# Shaping a minibinder for a MaoC family dehydratase

The target is a MaoC family dehydratase from Chloroflexota.

Target sequence: MQQGSIITDEMKEQLGVEGTPTILEVEKGHIRMMAEALGDPNPLWQDEEYAKKTRYGGIIAPPALLCNARAGTGRGVQMKSPFLRALAGGDELEYYLPVRPGDVITSVSKIAEYNEREGRRGKMLFTIIETTYKNQRGEVVATSRSTYISY

Starting binder sequence: MKLKWKVKGLYSRVRIKNKKGDKYLIVVTSMTITYPNPFDDSEVEYEINRLRVLKLDDNGDYEILYELNEELDVEDIMDIIDEWEKKLQ

Folding the sequences together gives this model.
């Protein structure tokens, strides 16, 4: 029955299309504010003396900084939904290199999947966004899969 | 250096503005972070579970109206948002 599907041909045309690159210049202020906002007390991004003793040799960015820094910015992709409400449904990130104050991170995102789900609140649209993050030297520092839930 | 950090979970913010123009924010963190121990090759895992309802003032400061430190799934979060939207209207 076509009434059960909210995924249109227009939405499917956007699958795999890379969005506009976004750029983040990482500063210590960004790191401190994000750690506080997350409620993340880890000394690797909170305590310079502690961080200097580690293999990292200094403060590094909290893991969520790159994917949540501009929540709701769209990450250079245009998401479509027939629903009025949206919620960040989760992230899975893998880091390969640390992100440090002074780094310039370029991210490129694409819509990888649309999934229609039935929950206890009714029908929901799951939009899966894949993002690759590169530093100023062109090295991949992280990849992510982010889920947005429209309802 | 090969860094193998994994993060799974959510960080979400929901803004609420009532009929009188009062501004509120619901902030949710429910994450598991897995990373290599900074001093050896062992693996460390920890969780962050915090939901707050904040009342915002015009200066960017806030008052904490409610805090919950539990692991929440998305539908639990949606229920909490609906409850507070109704309450704050």
């Amino acid at each position: 029955m076509q009434q059960g599907s909210i995924i249109t041909d227009e939405m499917k045309e956007q699958l795999g299309v890379e969005g506009t690159p976004t750029i983040l210049e990482v500063e210590k202020g960004h790191i401190r504010m994000m750690a506080e906002a997350l409620g993340d007390p880890n000394p690797l991004w909170q305590d310079e003396e502690y961080a200097k003793k580690t293999r990292y040799g200094g403060i590094i960015a909290p893991p969520a900084l790159l994917c949540n820094a501009r929540a709701g910015t769209g990450r250079g992709v245009q998401m479509k939904s027939p629903f009025l409400r949206a919620l960040a449904g989760g992230d899975e990130l893998e880091y390969y290199l640390p992100v440090r104050p002074g780094d310039v991170i370029t991210s490129v995102s694409k819509i990888a999947e649309y999934n229609e789900r039935e929950g206890r609140r009714g029908k929901m649209l799951f939009t899966i966004i894949e993002t690759t993050y590169k530093n100023q030297r062109g090295e991949v520092v992280a990849t992510s899969r982010s889920t947005y839930i429209s309802y | 250096m090969k860094l193998k950090w994994k993060v799974k979970g959510l960080y979400s913010r929901v803004r609420i503005k009532n009929k009188k123009g009062d501004k509120y924010l619901i902030v949710v963190t429910s994450m598991t972070i897995t990373y290599p121990n900074p001093f050896d090759d062992s693996e460390v895992e920890y969780e962050i579970n915090r939901l707050r309802v904040l009342k915002l003032d015009d200066n960017g400061d806030y008052e904490i109206l409610y805090e919950l430190n539990e692991e929440l799934d998305v539908e639990d979060i949606m229920d909490i948002i609906d409850e507070w939207e109704k309450k704050l209207q």

All structures and binding outcomes here are predictions from modeled complexes, not measurements.

## 1. L10R

Would L10R, in the binder's first strand, count as an affinity-maturing change? No, it is predicted to erode affinity. Leucine rests against target G89, whereas arginine only grazes target A88, G89 and G90. Binder T29 also loses its hydrogen bond to the backbone of target L38. These small target residues offer no charged partner, which may explain the poor fit. The starting design remains the template, the best design so far.

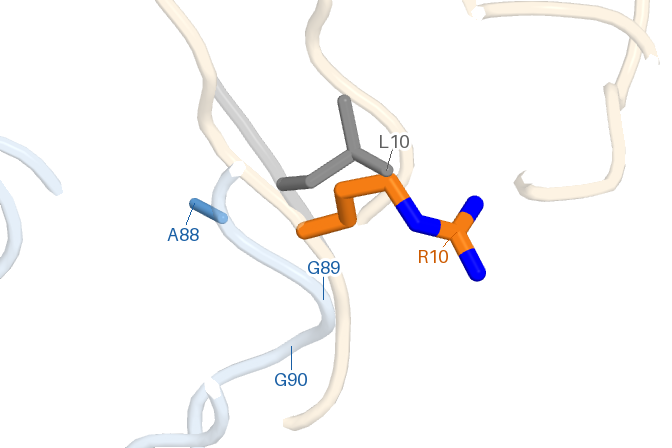
L10R beside target A88, G89 and G90, with the old side chain in gray, the new one in orange and target residues in blue. The close-ups each come from a single predicted structure, whose polar contacts are dashed; the text follows the consensus of the predictions, so the two can differ.

## 2. M1G

Is the M1G mutant worth synthesizing if we want tighter binding? Probably not; predicted binding looks unchanged. Neither methionine nor glycine at the binder's N-terminus holds a steady contact with the target, so there seems little to lose or gain. M1 stays.

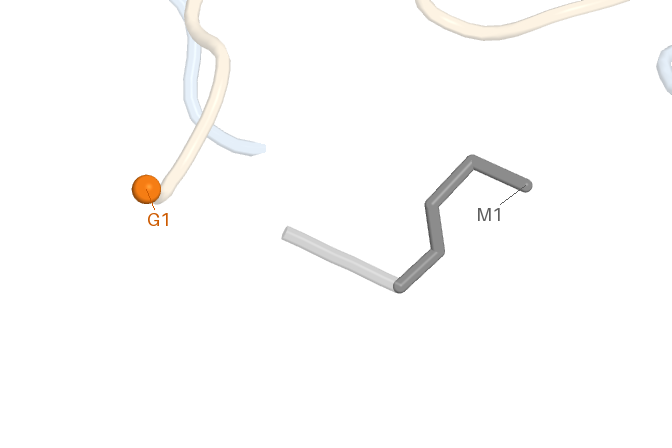
M1G, with the old binder laid onto the new pose and no target residue near enough to draw.

## 3. E75Q

Does E75Q, in the binder's helix, improve, impair or maintain binding? The prediction is that it maintains it. Glutamate lies against target G119 and R120, forming hydrogen bonds and a salt bridge with the arginine. Neutral glutamine merely brushes target R120 and R121, and binder D76 loses its own salt bridge to R120. These charge pairs apparently contribute little overall. The template keeps E75.

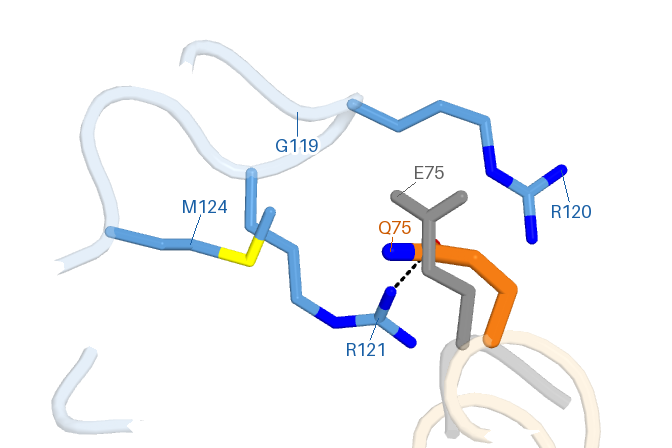
E75Q near target G119, R120, R121 and M124.

## 4. T29E

Should we expect T29E, in the binder's second strand, to leave binding intact or change it? Expect a change for the worse. Threonine sits against target L38 and hydrogen-bonds to its backbone. Glutamate hardly reaches that leucine, and binder Y11 loses contact with target A37 and L38. A longer, charged side chain probably suits this nonpolar spot poorly, and it cannot donate threonine's hydrogen bond. T29 is retained.

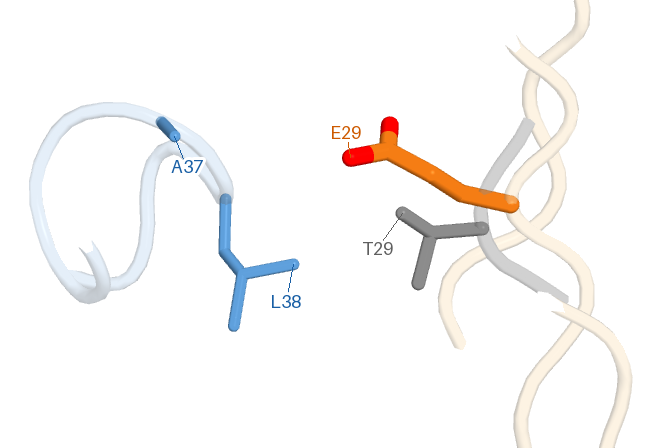
T29E beside target A37 and L38.

## 5. W5I

Does W5I, in the first strand, mature affinity? Yes, according to the prediction. Tryptophan touches target L44, W45, Y56, I60, P63 and Y95, and hydrogen-bonds to Y56. Isoleucine keeps only the packing against P63 and Y95 and the backbone pairing with Y95, while the backbone of binder P36 gains a hydrogen bond to target Y56.

How can less contact be favored? Perhaps the bulky ring keeps the neighboring binder segment from settling, and beta-branched isoleucine is also well suited to a strand. This mutant becomes the template.

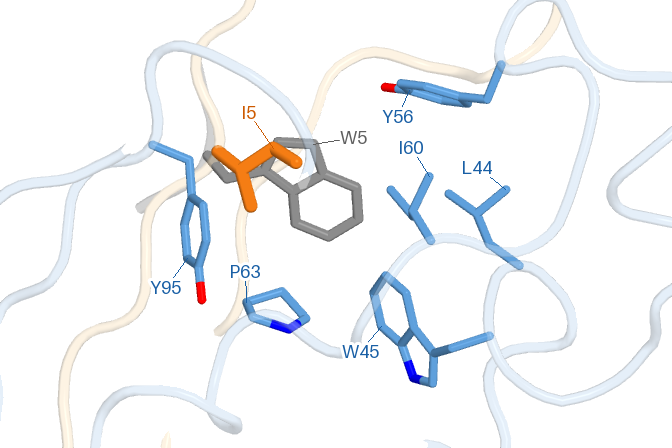
W5I among target L44, W45, Y56, I60, P63 and Y95.

## 6. I48L

Would I48L, in the binder's third strand, be worth making for tighter binding? Probably not, since modeled binding is about the same. Both isomers lean on target D40, so the position of the branch seems unimportant here. The template keeps I48.

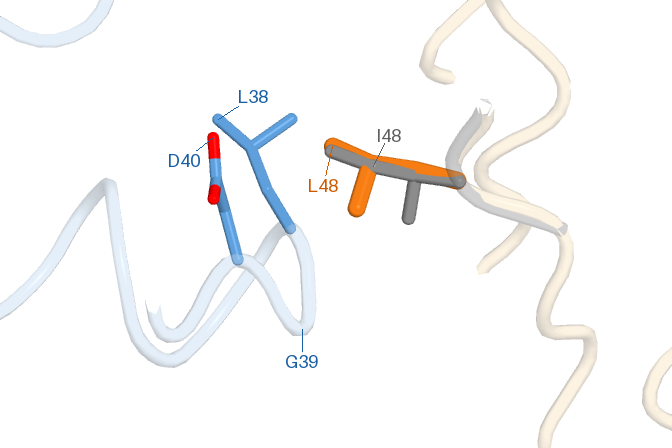
I48L beside target L38, G39 and D40.

## 7. P38D

Will P38D, in the loop after the binder's second strand, improve, impair or maintain binding? It is predicted to impair it. Proline nestles against target T54 and Y56 and makes a backbone-to-backbone hydrogen bond with target R55. Aspartate keeps T54 and adds a hydrogen bond to target Y50, but loses Y56; its backbone still bonds to R55, though no longer backbone to backbone. Proline's rigid ring may hold the loop in the shape this pairing needs. P38 stays.

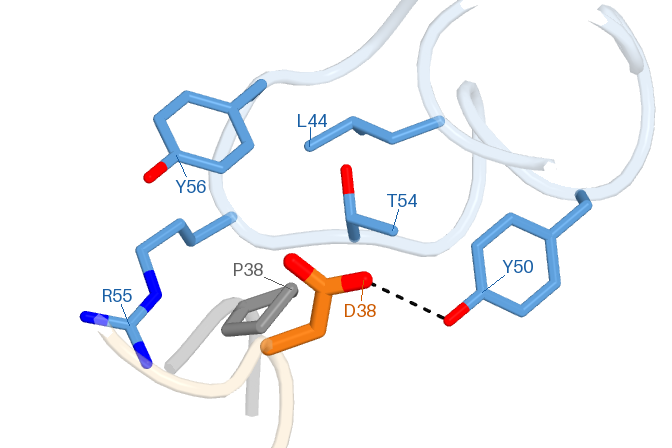
P38D with target L44, Y50, T54, R55 and Y56.

## 8. D40E

Should D40E, in the same binder loop, alter binding? No, we expect it to stay intact. Aspartate and glutamate both hydrogen-bond to target R55 through their backbone, so a longer side chain has little to affect. The replacement is not adopted.

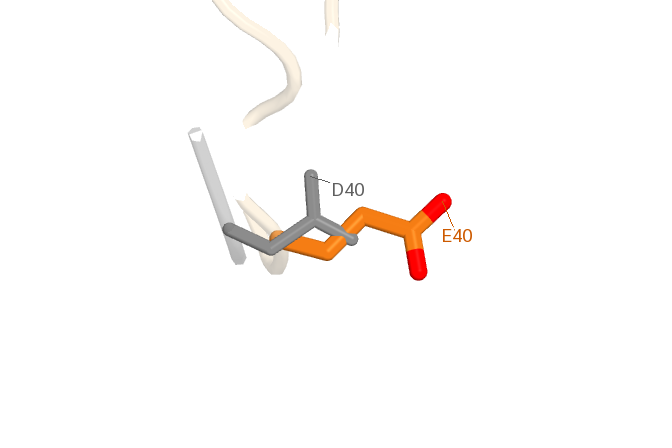
D40E, with no target residue close enough to show.

## 9. P38F

Could we call P38F affinity-maturing? No, computed affinity falls. Phenylalanine keeps a hydrogen bond from its backbone to target R55, but loses the backbone pairing and the packing against target T54 and Y56. Binder Y35 also comes away from target L44. Since a hydrophobic ring cannot stand in for proline either, shape probably matters more than greasiness. The template is unchanged.

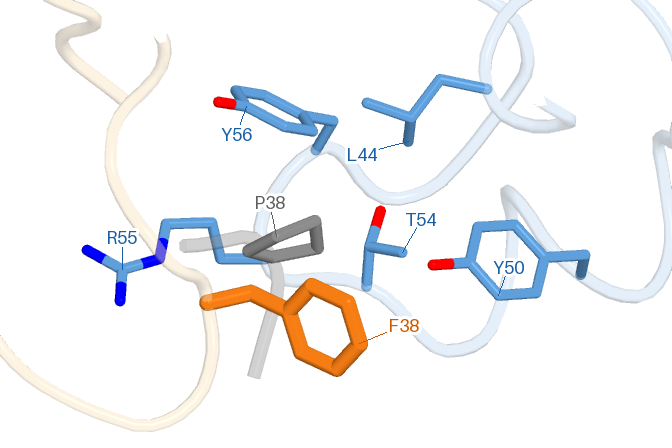
P38F with target L44, Y50, T54, R55 and Y56.

## 10. D40Q

If tighter binding is the goal, does D40Q merit synthesis? Probably not; the prediction hardly moves. Glutamine removes the charge yet preserves the hydrogen bond from the binder's backbone to target R55. As with glutamate, the main chain appears to do the work. The binder keeps D40.

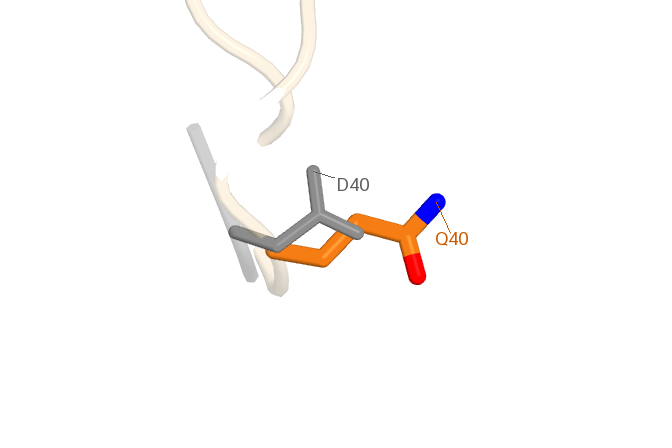
D40Q, with no target residue within drawing distance.

## 11. R50H

What is your estimate for R50H, in the third strand: better, worse or equal binding? The modeled answer is worse. Arginine hydrogen-bonds to the backbone of target E36 and A37, at the end of a helix, where free carbonyls typically welcome a positive donor. Histidine makes no lasting target contact, probably because it is too short. R50 remains.

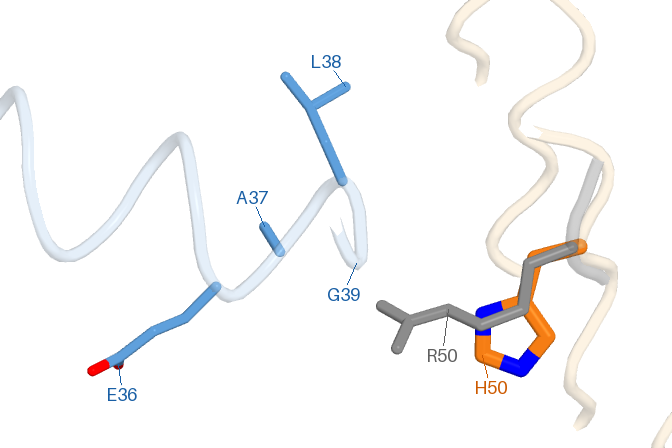
R50H near target E36, A37, L38 and G39.

## 12. I5V

Do we expect I5V to preserve binding or shift it? We expect it to be preserved. Valine, like isoleucine, packs against target P63 and Y95 and pairs with the Y95 backbone. The bond from binder P36 to target Y56 disappears, so that bond alone is unlikely to explain isoleucine's advantage over tryptophan. A compact, branched side chain seems the common thread. I5 is kept.

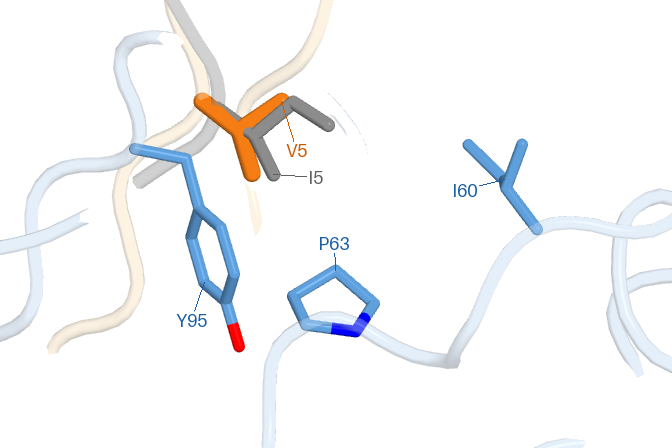
I5V beside target I60, P63 and Y95.

## 13. P38Q

Is P38Q a step toward higher affinity? No, predicted affinity erodes. Like aspartate, glutamine touches target T54, hydrogen-bonds to target Y50 and keeps a bond from its backbone to target R55. Acidic, aromatic and neutral polar replacements all give up the Y56 packing and the backbone-to-backbone pairing, which suggests that proline's geometry is what counts. The template retains it.

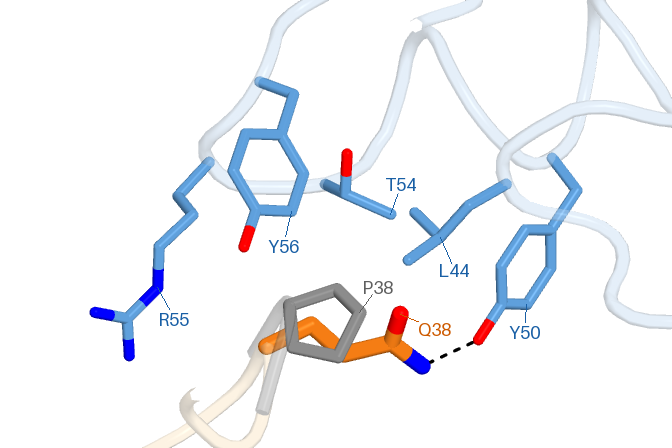
P38Q with target L44, Y50, T54, R55 and Y56.

## 14. R50D

Would you synthesize R50D in search of tighter binding? Better not; it is predicted to bind worse. Aspartate loses the bonds to the backbone of target E36 and A37 and finds no stable alternative. It is short, like histidine, and its negative charge is a poor match for carbonyl oxygens. Both results point to a need for a long hydrogen-bond donor, and R50 stays.

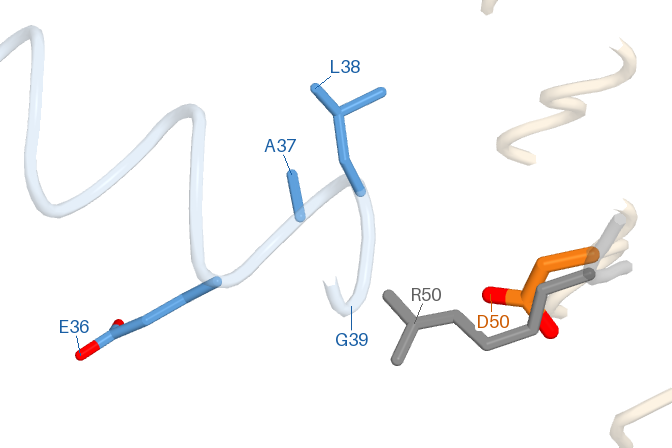
R50D near target E36, A37, L38 and G39.

## 15. L3F

Does L3F, just before the first strand, strengthen, weaken or maintain binding? It is predicted to maintain it. Leucine lies against target Y56, Y96, L97 and P98. Phenylalanine keeps all of these and reaches target Y95 too, with no clear benefit. The patch seems to accept either hydrophobic shape, and L3 is retained.

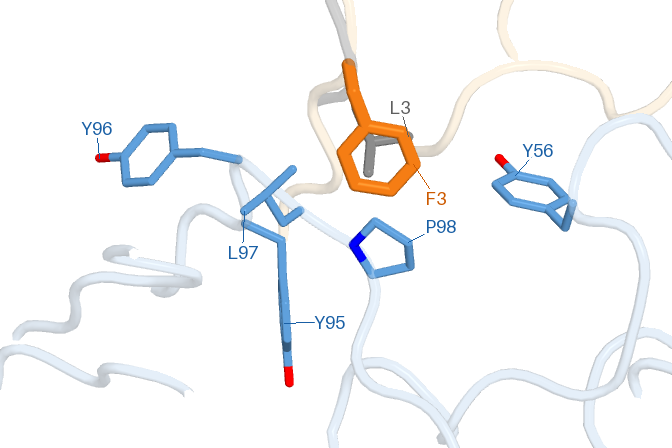
L3F among target Y56, Y95, Y96, L97 and P98.

## 16. E75Y

Should we expect E75Y, in the helix, to leave binding as it is or change it? Expect a change for the better. Tyrosine gives up glutamate's contacts with target G119 and R120 and settles against target M124. Elsewhere, binder Y11 and R13 now touch target A69, with R13 pairing backbone to backbone, while binder L10 leaves target G89.

Removing the charge with glutamine made little difference earlier, so the gain plausibly comes from the aromatic ring meeting methionine, the accompanying strand contacts, or both. This mutant becomes the template.

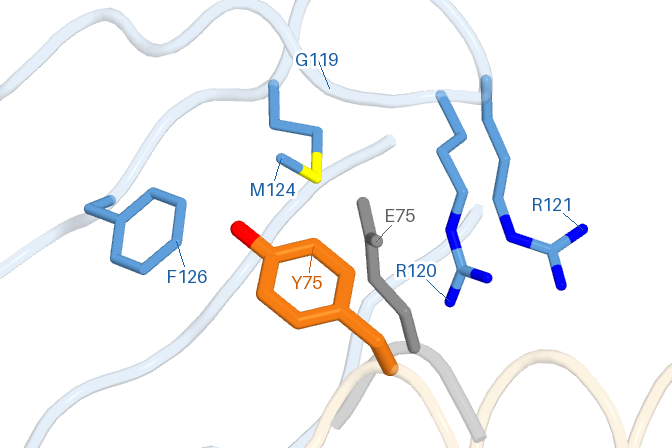
E75Y with target G119, R120, R121, M124 and F126.

## 17. M31L

Would M31L, in the second strand, qualify as affinity maturation? No, predicted affinity stays flat. Methionine rests on target A64, which leucine only skims, while binder K4 and L10 pick up contacts with target E94 and G89, respectively. The A64 contact may be minor, or its weakening may be offset. M31 stays.

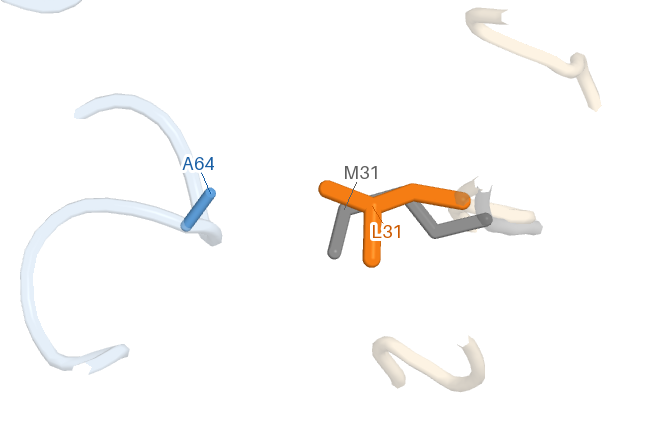
M31L beside target A64.

## What does this target want from a binder?

The best design carries W5I and E75Y. Its predicted binding is far better than that of the start, and its interface is modeled with confidence.

Final binder sequence: MKLKIKVKGLYSRVRIKNKKGDKYLIVVTSMTITYPNPFDDSEVEYEINRLRVLKLDDNGDYEILYELNEELDVYDIMDIIDEWEKKLQ

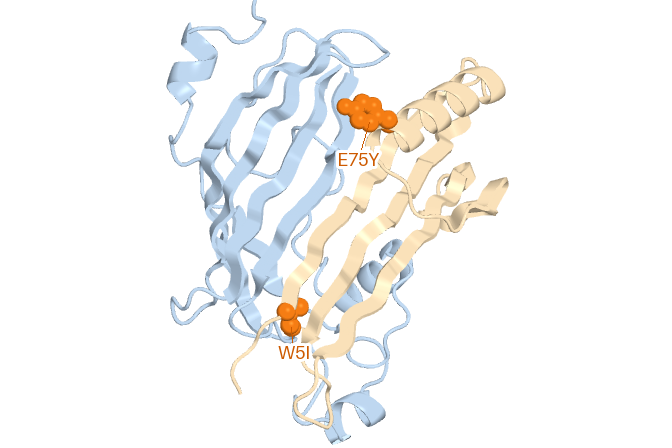
The final complex, with the target in pale blue, the binder in pale orange and the side chains that differ from the start as orange spheres.

The predictions favor a binder strand that pairs with the target's backbone: binder I5, V7 and G9 meet target Y95, L93 and D91, and binder R13 meets target A69. Binder position 5 does best with a compact, branched hydrophobic side chain against target P63 and Y95, while position 3 accepts leucine or phenylalanine.

They also favor keeping binder P38 against target T54, R55 and Y56, a small hydroxyl-bearing T29 at target L38, and the long donor R50 at the backbone of target E36 and A37. In the helix, tyrosine at binder position 75, against target M124, is preferred to glutamate or glutamine. Nearby, binder V74, I77 and M78 cover a hydrophobic patch around target L87 and I149, and binder D79, D82 and E85 pair with target arginines among R85, R120 and R121, although none of these binder residues was varied.

Binder positions 1, 31, 40 and 48 tolerate the replacements tried but gain nothing from them. The predictions argue against tryptophan at 5, arginine at 10, glutamate at 29, replacing proline at 38 and shortening the side chain at 50.